User: The target is a 3D domain-containing protein from Candidatus Liptonbacteria, possibly just one domain of it, and the binder is a nanobody, numbered sequentially along its chain.

Target: MPRAGRVSVAERYVTITAYSSTPEETDDTPFITASGTHVREGVVAANFLPLGTAVKIPELYGDRLFVVEDRMHERNSDKLDIWMPTKAEAKQFGRQTARIVVIR

Starting nanobody: QVQLQESGGGLVQAGGSLRLSCAASGSTISDYNTGWYRQAPGKQRELLASIYIGGGTKYADSVKDRFTISRDNAKNTVYLQINSLKPEDTAVYYCNSWLGIRSSSEDRYWGQGTQVTVSS

Folding the sequences together gives this model.
């Protein structure tokens, strides 16, 4: 695996939550991200990473790739929010703290 | 927090055009998604156009051929160009900014509105 001699892969410990985009949970634009894309599995929201940044959450999802396509309210600027298809899935995920690995 | 002020409304004859402005202060407008809405008396608020942080735009089908949303970062302002105006376009026009999908009503930032009145 490559290491600090070429490209540094940023890792950080963050609070992770989940959200869905049913009309009951959002206003006016429930399916369009801050990037202008349609939500789908693999989308995350975060404020501390550029839009388009890819991350992994190895402890929770192994090698699955997530992409920062959405933003959160400023009060949540230290968190990562995983989009999920249903409110039930998001609620079951709850709130967890885990290491993320920035890919790019 | 971002504060928004609309301008550019007024009385215009049918077939005319206006450019509405949504000037932002307190924050950088390009850090927010911004939408233009309108509301006529007794009707529901209607989303017309959005410009996203990433630069993409979306339009309601009812206006997509006549309205254009744009952003000028140097002036910290979002515009709505409204062409071929009809009497049914008469309404108060509002801009609104938000950060992401999970923005509820309380997490959106509204201007006070600008009146557009279209005479026949």
């Amino acid at each position: 695996m490559p290491r600090a001699g070429r490209v540094s892969v940023a890792e950080r410990y963050v609070t992770i939550t989940a959200y869905s985009s049913t009309p009951e949970e959002t206003d006016d634009t429930p399916f369009i991200t801050a990037s202008g894309t349609h939500v789908r599995e693999g989308v995350v929201a975060a404020n501390f990473l550029p839009l388009g940044t890819a991350v992994k959450i190895p402890e929770l999802y192994g090698d699955r790739l997530f992409v920062v396509e959405d933003r959160m309210h400023e009060r949540n600027s230290d968190k990562l929010d995983i989009w999920m298809p249903t409110k039930a899935e998001a609620k079951q995920f709850g709130r967890q703290t885990a290491r993320i690995v920035v890919i790019r | 927090q971002v504060q928004l002020q609309e301008s550019g409304g007024g009385l215009v004859q049918a077939g005319g055009s206006l450019r509405l402005s949504c000037a932002a202060s307190g924050s950088t407008i390009s850090d927010y998604n911004t939408g233009w809405y309108r509301q006529a008396p007794g009707k529901q608020r209607e989303l017309l156009a959005s410009i996203y942080i990433g630069g993409g735009t979306k339009y309601a089908d009812s206006v997509k051929d006549r309205f254009t949303i744009s952003r000028d970062n140097a002036k910290n302002t979002v515009y709505l160009q409204i062409n071929s105006l009809k009497p049914e376009d008469t309404a108060v026009y509002y801009c609104n900014s938000w950060l992401g999908i999970r923005s509820s009503s309380e997490d959106r930032y509204w201007g006070q509105g600008t009146q557009v009145t279209v005479s026949s």

Where is the site?

Reply: It is mostly loops, covering target Y19 to V39, L51, D70 to E74 and D81, and it is rich in acidic residues. All structures and binding effects here are inferred by computation, not observed.

User: The first round changes binder W98, in CDR3. What does W98L do?

Reply: Computed binding goes down sharply. The tryptophan rests against target T29, and with leucine the complex cannot be modelled reliably. The broad ring may support the interface or CDR3 itself. The starting design remains the incumbent.

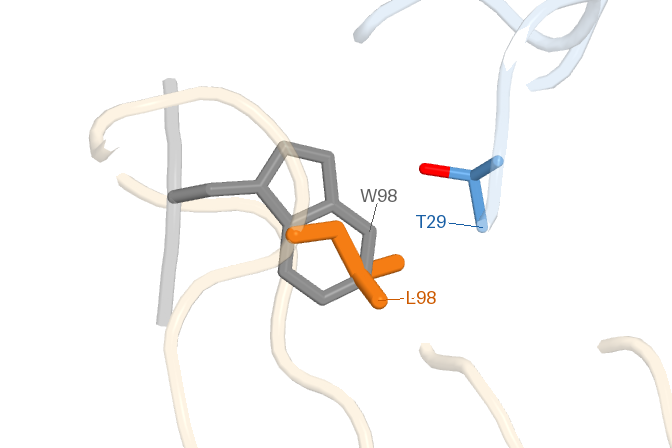
W98L overlaid on the earlier pose near target T29, with the old side chain gray, the new one orange and target residues blue. Here and below, any dashes link polar atoms that lie close in one sampled model; the text follows the consensus of the predictions, so the two can differ.

User: What about S104T, further along CDR3?

Reply: Predicted affinity is essentially unchanged. Neither serine nor threonine keeps a lasting contact with the target, so the extra methyl seems to matter little. The incumbent stays.

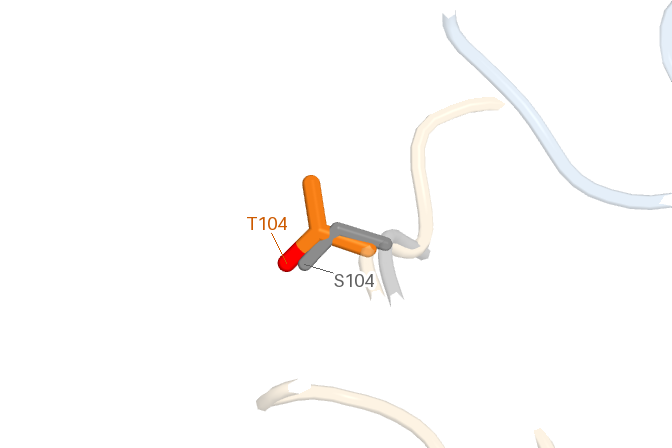
S104T, with no target residue near enough to draw.

User: And I101F, in the same loop?

Reply: Predicted affinity decreases greatly. The isoleucine nestles among target Y19, S21, P30 to T33 and V39, while its backbone hydrogen-bonds to D70. Phenylalanine yields no dependable pose, perhaps because its ring overfills that pocket.

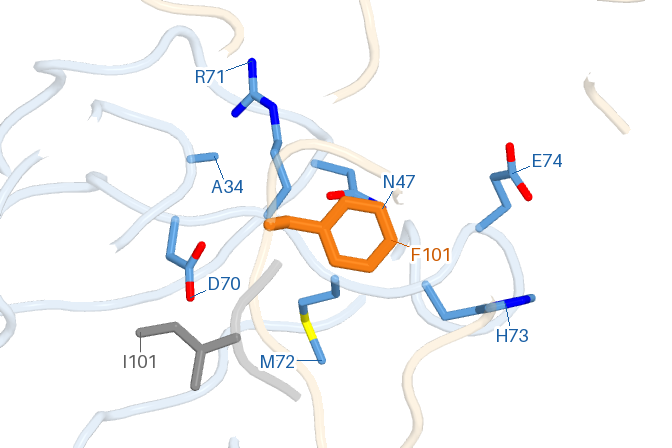
I101F overlaid on the earlier pose, near target A34, N47 and D70 to E74.

User: How does its neighbour fare with R102Y?

Reply: Computed binding goes down. Arginine lies against target Y19 and forms a salt bridge with D81. Tyrosine keeps the Y19 contact but cannot pair charges with D81, a likely reason for the loss.

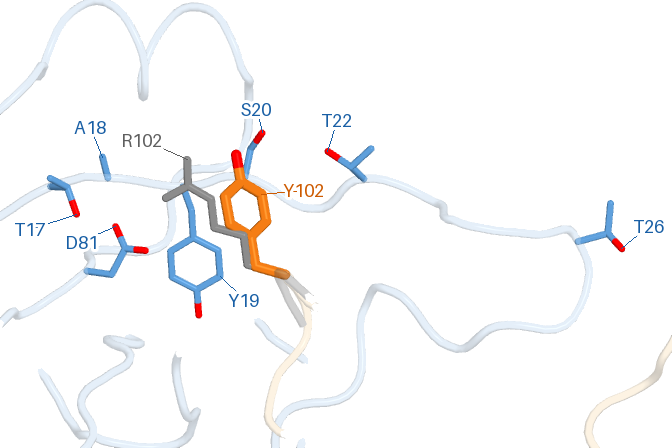
R102Y, with target residues including Y19, T26 and D81.

User: What happens with G100R, also in CDR3?

Reply: There is a large decrease in predicted affinity. The glycine only grazes target D70 and R71, and the arginine variant has no trustworthy pose. A long side chain may have nowhere to go.

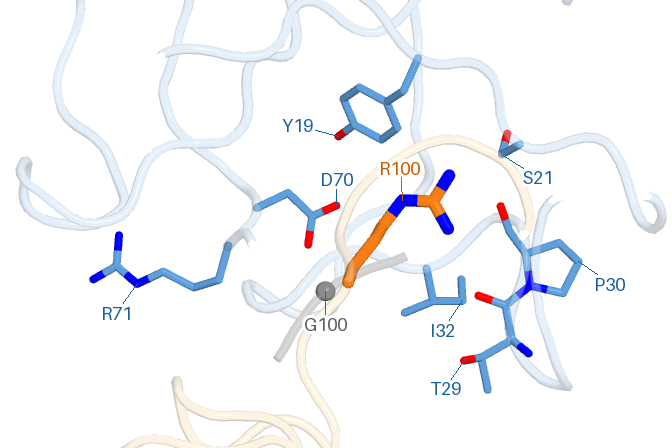
G100R overlaid on the earlier pose, near target I32, D70 and R71.

User: And G100A?

Reply: Computed binding again goes far down, and the pose is again uncertain. If even a methyl is too much, the loop probably needs either glycine's tiny size or its unusual backbone freedom here.

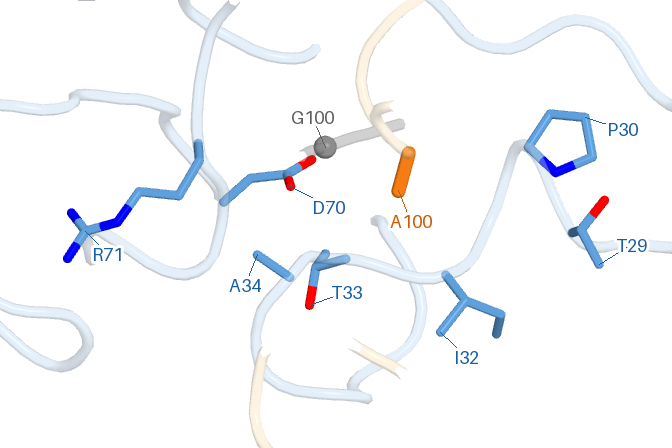
G100A, with target I32, T33, A34, D70 and R71.

User: Over in CDR2, what does G54T do?

Reply: Predicted affinity increases. Glycine makes a backbone-to-backbone hydrogen bond with target A34, whereas threonine sits against S35 and hydrogen-bonds to its backbone. A small polar side chain plausibly suits this exposed stretch of main chain. Binder L47 also reaches target D27, and G54T becomes the incumbent.

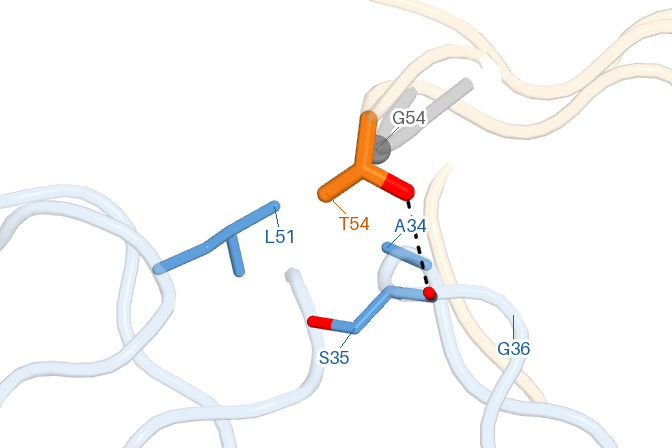
G54T, with target A34, S35, G36 and L51.

User: Back in CDR3, how does R102F compare with that incumbent?

Reply: Computed binding goes down. Like tyrosine, phenylalanine still touches target Y19 but gives up the salt bridge to D81. Together, these variants suggest that a ring cannot make up for the positive charge.

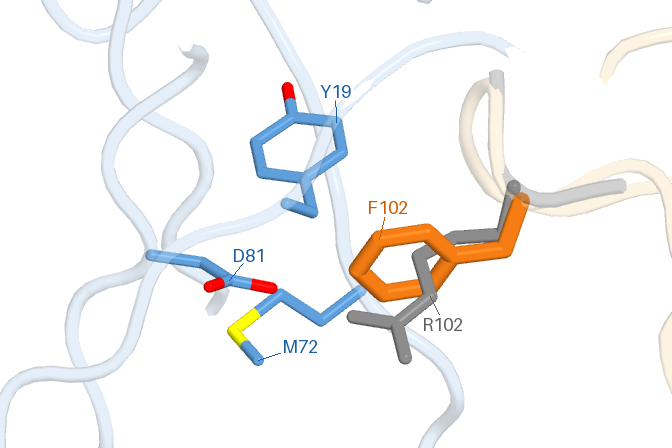
R102F, with target Y19, M72 and D81.

User: What comes of G56I, in CDR2?

Reply: Computed binding goes up. The glycine has no stable contact, but isoleucine covers target G36, whose lack of a side chain probably leaves room for a hydrophobic partner. Binder Y52 gains contact with target A34, though binder L47 and W98 lose theirs with D27 and T29. The incumbent now carries G54T+G56I.

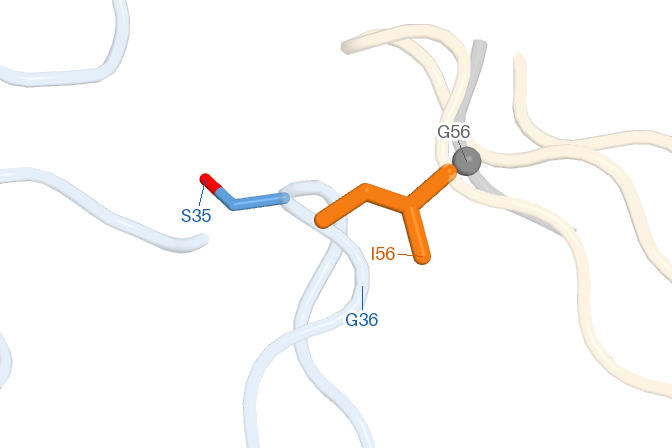
G56I, with target S35 and G36.

User: And Y32E, in CDR1?

Reply: Predicted affinity decreases. Tyrosine hydrogen-bonds to target E74, while glutamate makes no lasting contact, and binder L99 loses touch with E74 too. Bringing one acid near another is probably unfavorable.

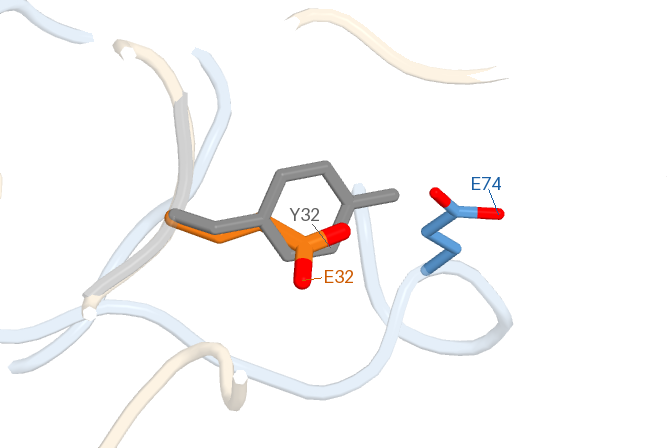
Y32E, with target E74.

User: What does S105D do in CDR3?

Reply: Computed binding stays about level. Neither residue engages the target consistently, and binder R108 loses a contact with target D27 at no evident cost. The change is not kept.

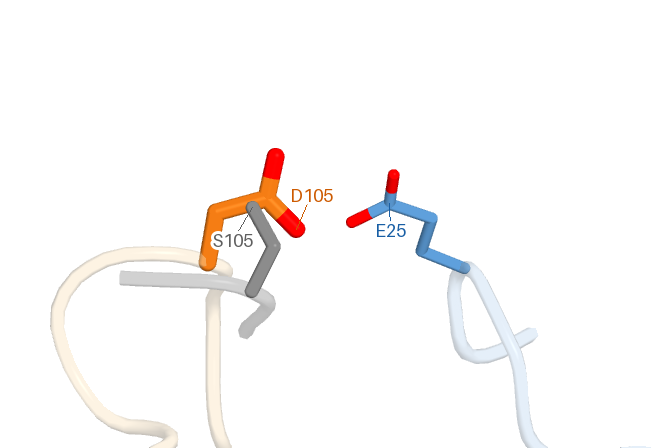
S105D, with target E25.

User: And E106A next door?

Reply: Predicted affinity holds steady. Neither side chain settles against the target. Binder Y109 gains a hydrogen bond to target E74 while binder R108 loses its salt bridge to D27, which may offset it. The incumbent stands.

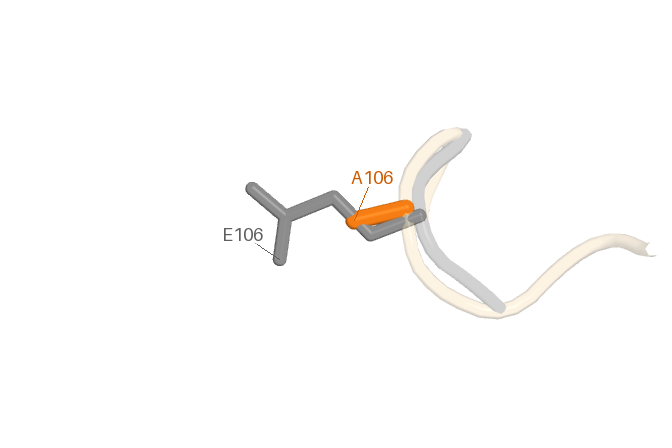
E106A, with no target residue within drawing range.

User: How does N33P+I101A+E106A fare, spanning CDR1 and CDR3?

Reply: Computed binding is about the same. Proline touches target A34, as asparagine does. A101 gives up isoleucine's pocket contacts, but keeps the backbone bond to target D70 and adds a backbone-to-backbone bond with I32. A106 stays clear of the target, and binder D107 loses its hold on target H73. Gains and losses may cancel, and the combination is not kept.

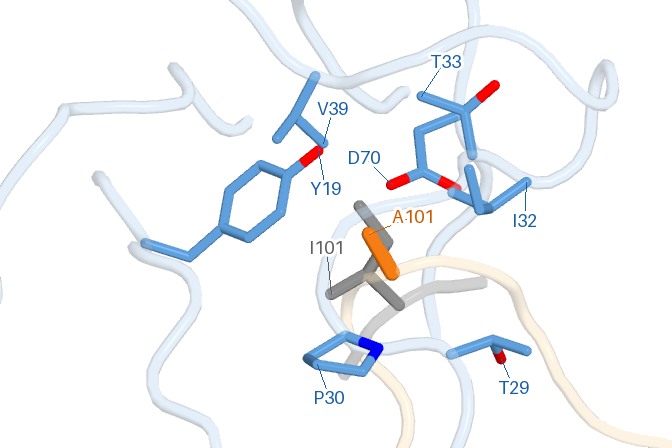
I101A, with target residues including Y19, I32 and D70.

User: What about T54N, back in CDR2?

Reply: Predicted affinity decreases steeply. Asparagine, like threonine, touches target S35 and hydrogen-bonds to its backbone. Elsewhere, binder K58 gains a bond to the target G36 backbone and binder R108 loses contact with D27. These contacts do not explain so large a drop, though threonine's compact, branched shape may matter.

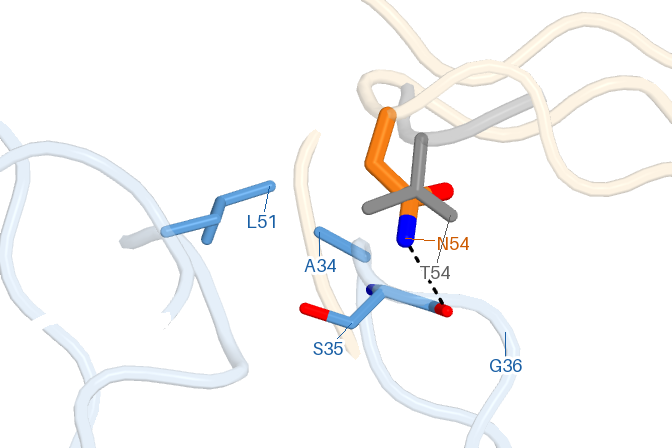
T54N, with target A34, S35, G36 and L51.

User: And Y52L, in that same loop?

Reply: Computed binding goes down a long way. The tyrosine lies across target I32, A34 and G36, which leucine merely brushes. Binder Y32 and N33 also lose their contacts with target E74 and A34, despite some gains elsewhere. This surface seems to need the reach of a flat ring.

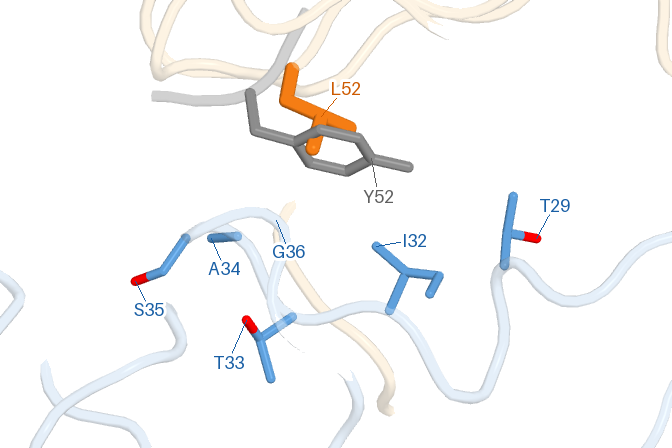
Y52L, with target T29 and I32 to G36.

User: What does N33P+I101A+S105D give?

Reply: Predicted affinity increases, making this the new incumbent. P33 retains the contact with target A34, and A101 again trades pocket contacts for a backbone bond with I32 while keeping the one to D70. D105, unlike the serine, comes near target E24, a pairing of like charges that would not be expected to help. Binder Y37 moves its hydrogen bond from target D28 to D27, W98 regains target T29, and Y32 loses its bond to E74.

No single change can take the credit. S105D alone makes little difference, as does N33P+I101A with E106A, so the benefit seems to depend on the combination.

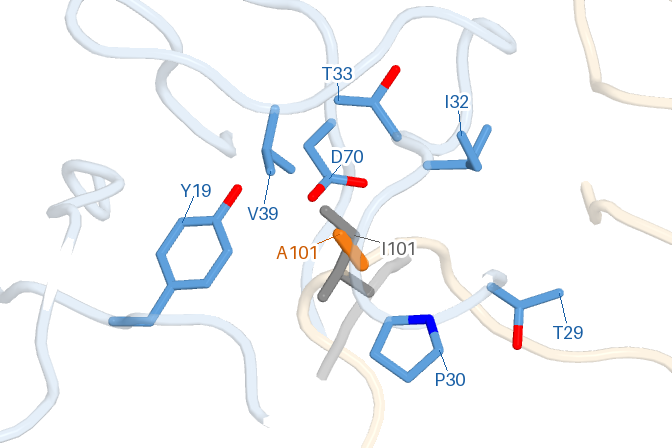
I101A, with target Y19, P30, I32, T33 and D70 among the residues drawn.

User: And G100V on this incumbent?

Reply: Computed binding goes down markedly. Glycine lightly touches target T29, I32 to A34 and D70. Valine presses against D70 and R71, and the nanobody shifts, breaking the bonds from binder A101 to target I32 and from binder Y37 to D27. As with alanine and arginine, a side chain here appears to disrupt the loop's fit.

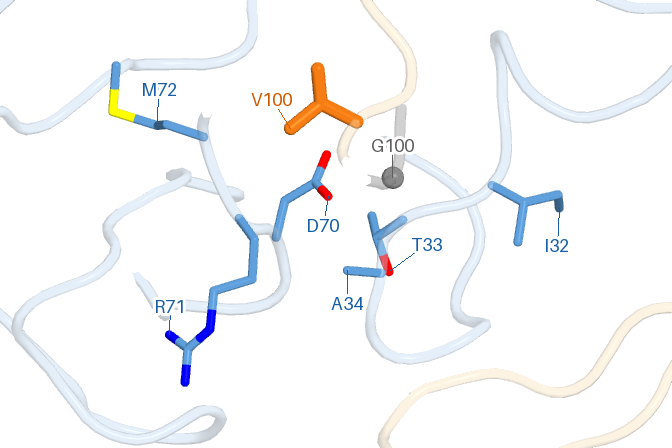
G100V, with target I32 to A34 and D70 to M72.

User: Which design is best overall?

Reply: It is the one carrying N33P+G54T+G56I+I101A+S105D. Its predicted affinity is far above that of the starting design, and its interface is modelled with confidence.

Final nanobody: QVQLQESGGGLVQAGGSLRLSCAASGSTISDYPTGWYRQAPGKQRELLASIYITGITKYADSVKDRFTISRDNAKNTVYLQINSLKPEDTAVYYCNSWLGARSSDEDRYWGQGTQVTVSS

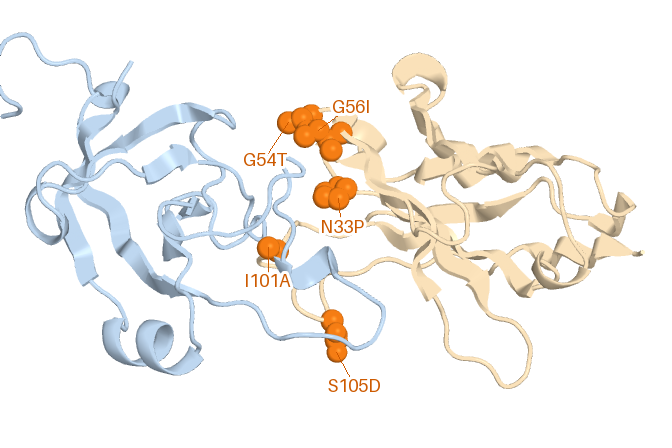
The whole final complex, with the target pale blue, the binder pale orange and the side chains that differ from the start as orange spheres.

User: So what does this target want from a binder?

Reply: The predictions favor a CDR2 that covers target I32 to G36. That means an aromatic ring at binder 52, the I53 backbone bonded to target A34, threonine at 54 against S35, and a hydrophobic side chain such as isoleucine at 56 over G36.

In CDR3, they favor tryptophan at 98 beside target T29, glycine at 100, and arginine at 102 to meet target Y19 and D81. Binder 101 bonds through its backbone to target D70, and also to I32 when it is alanine, which is favored only alongside N33P+S105D. Binder positions 104 to 106 tolerate the single changes tried.

The predictions argue against adding a side chain at binder 100, a bulky ring at 101, or an uncharged ring at 102. They also disfavor leucine at 52 or 98, asparagine at 54, and an acid at 32 near target E74.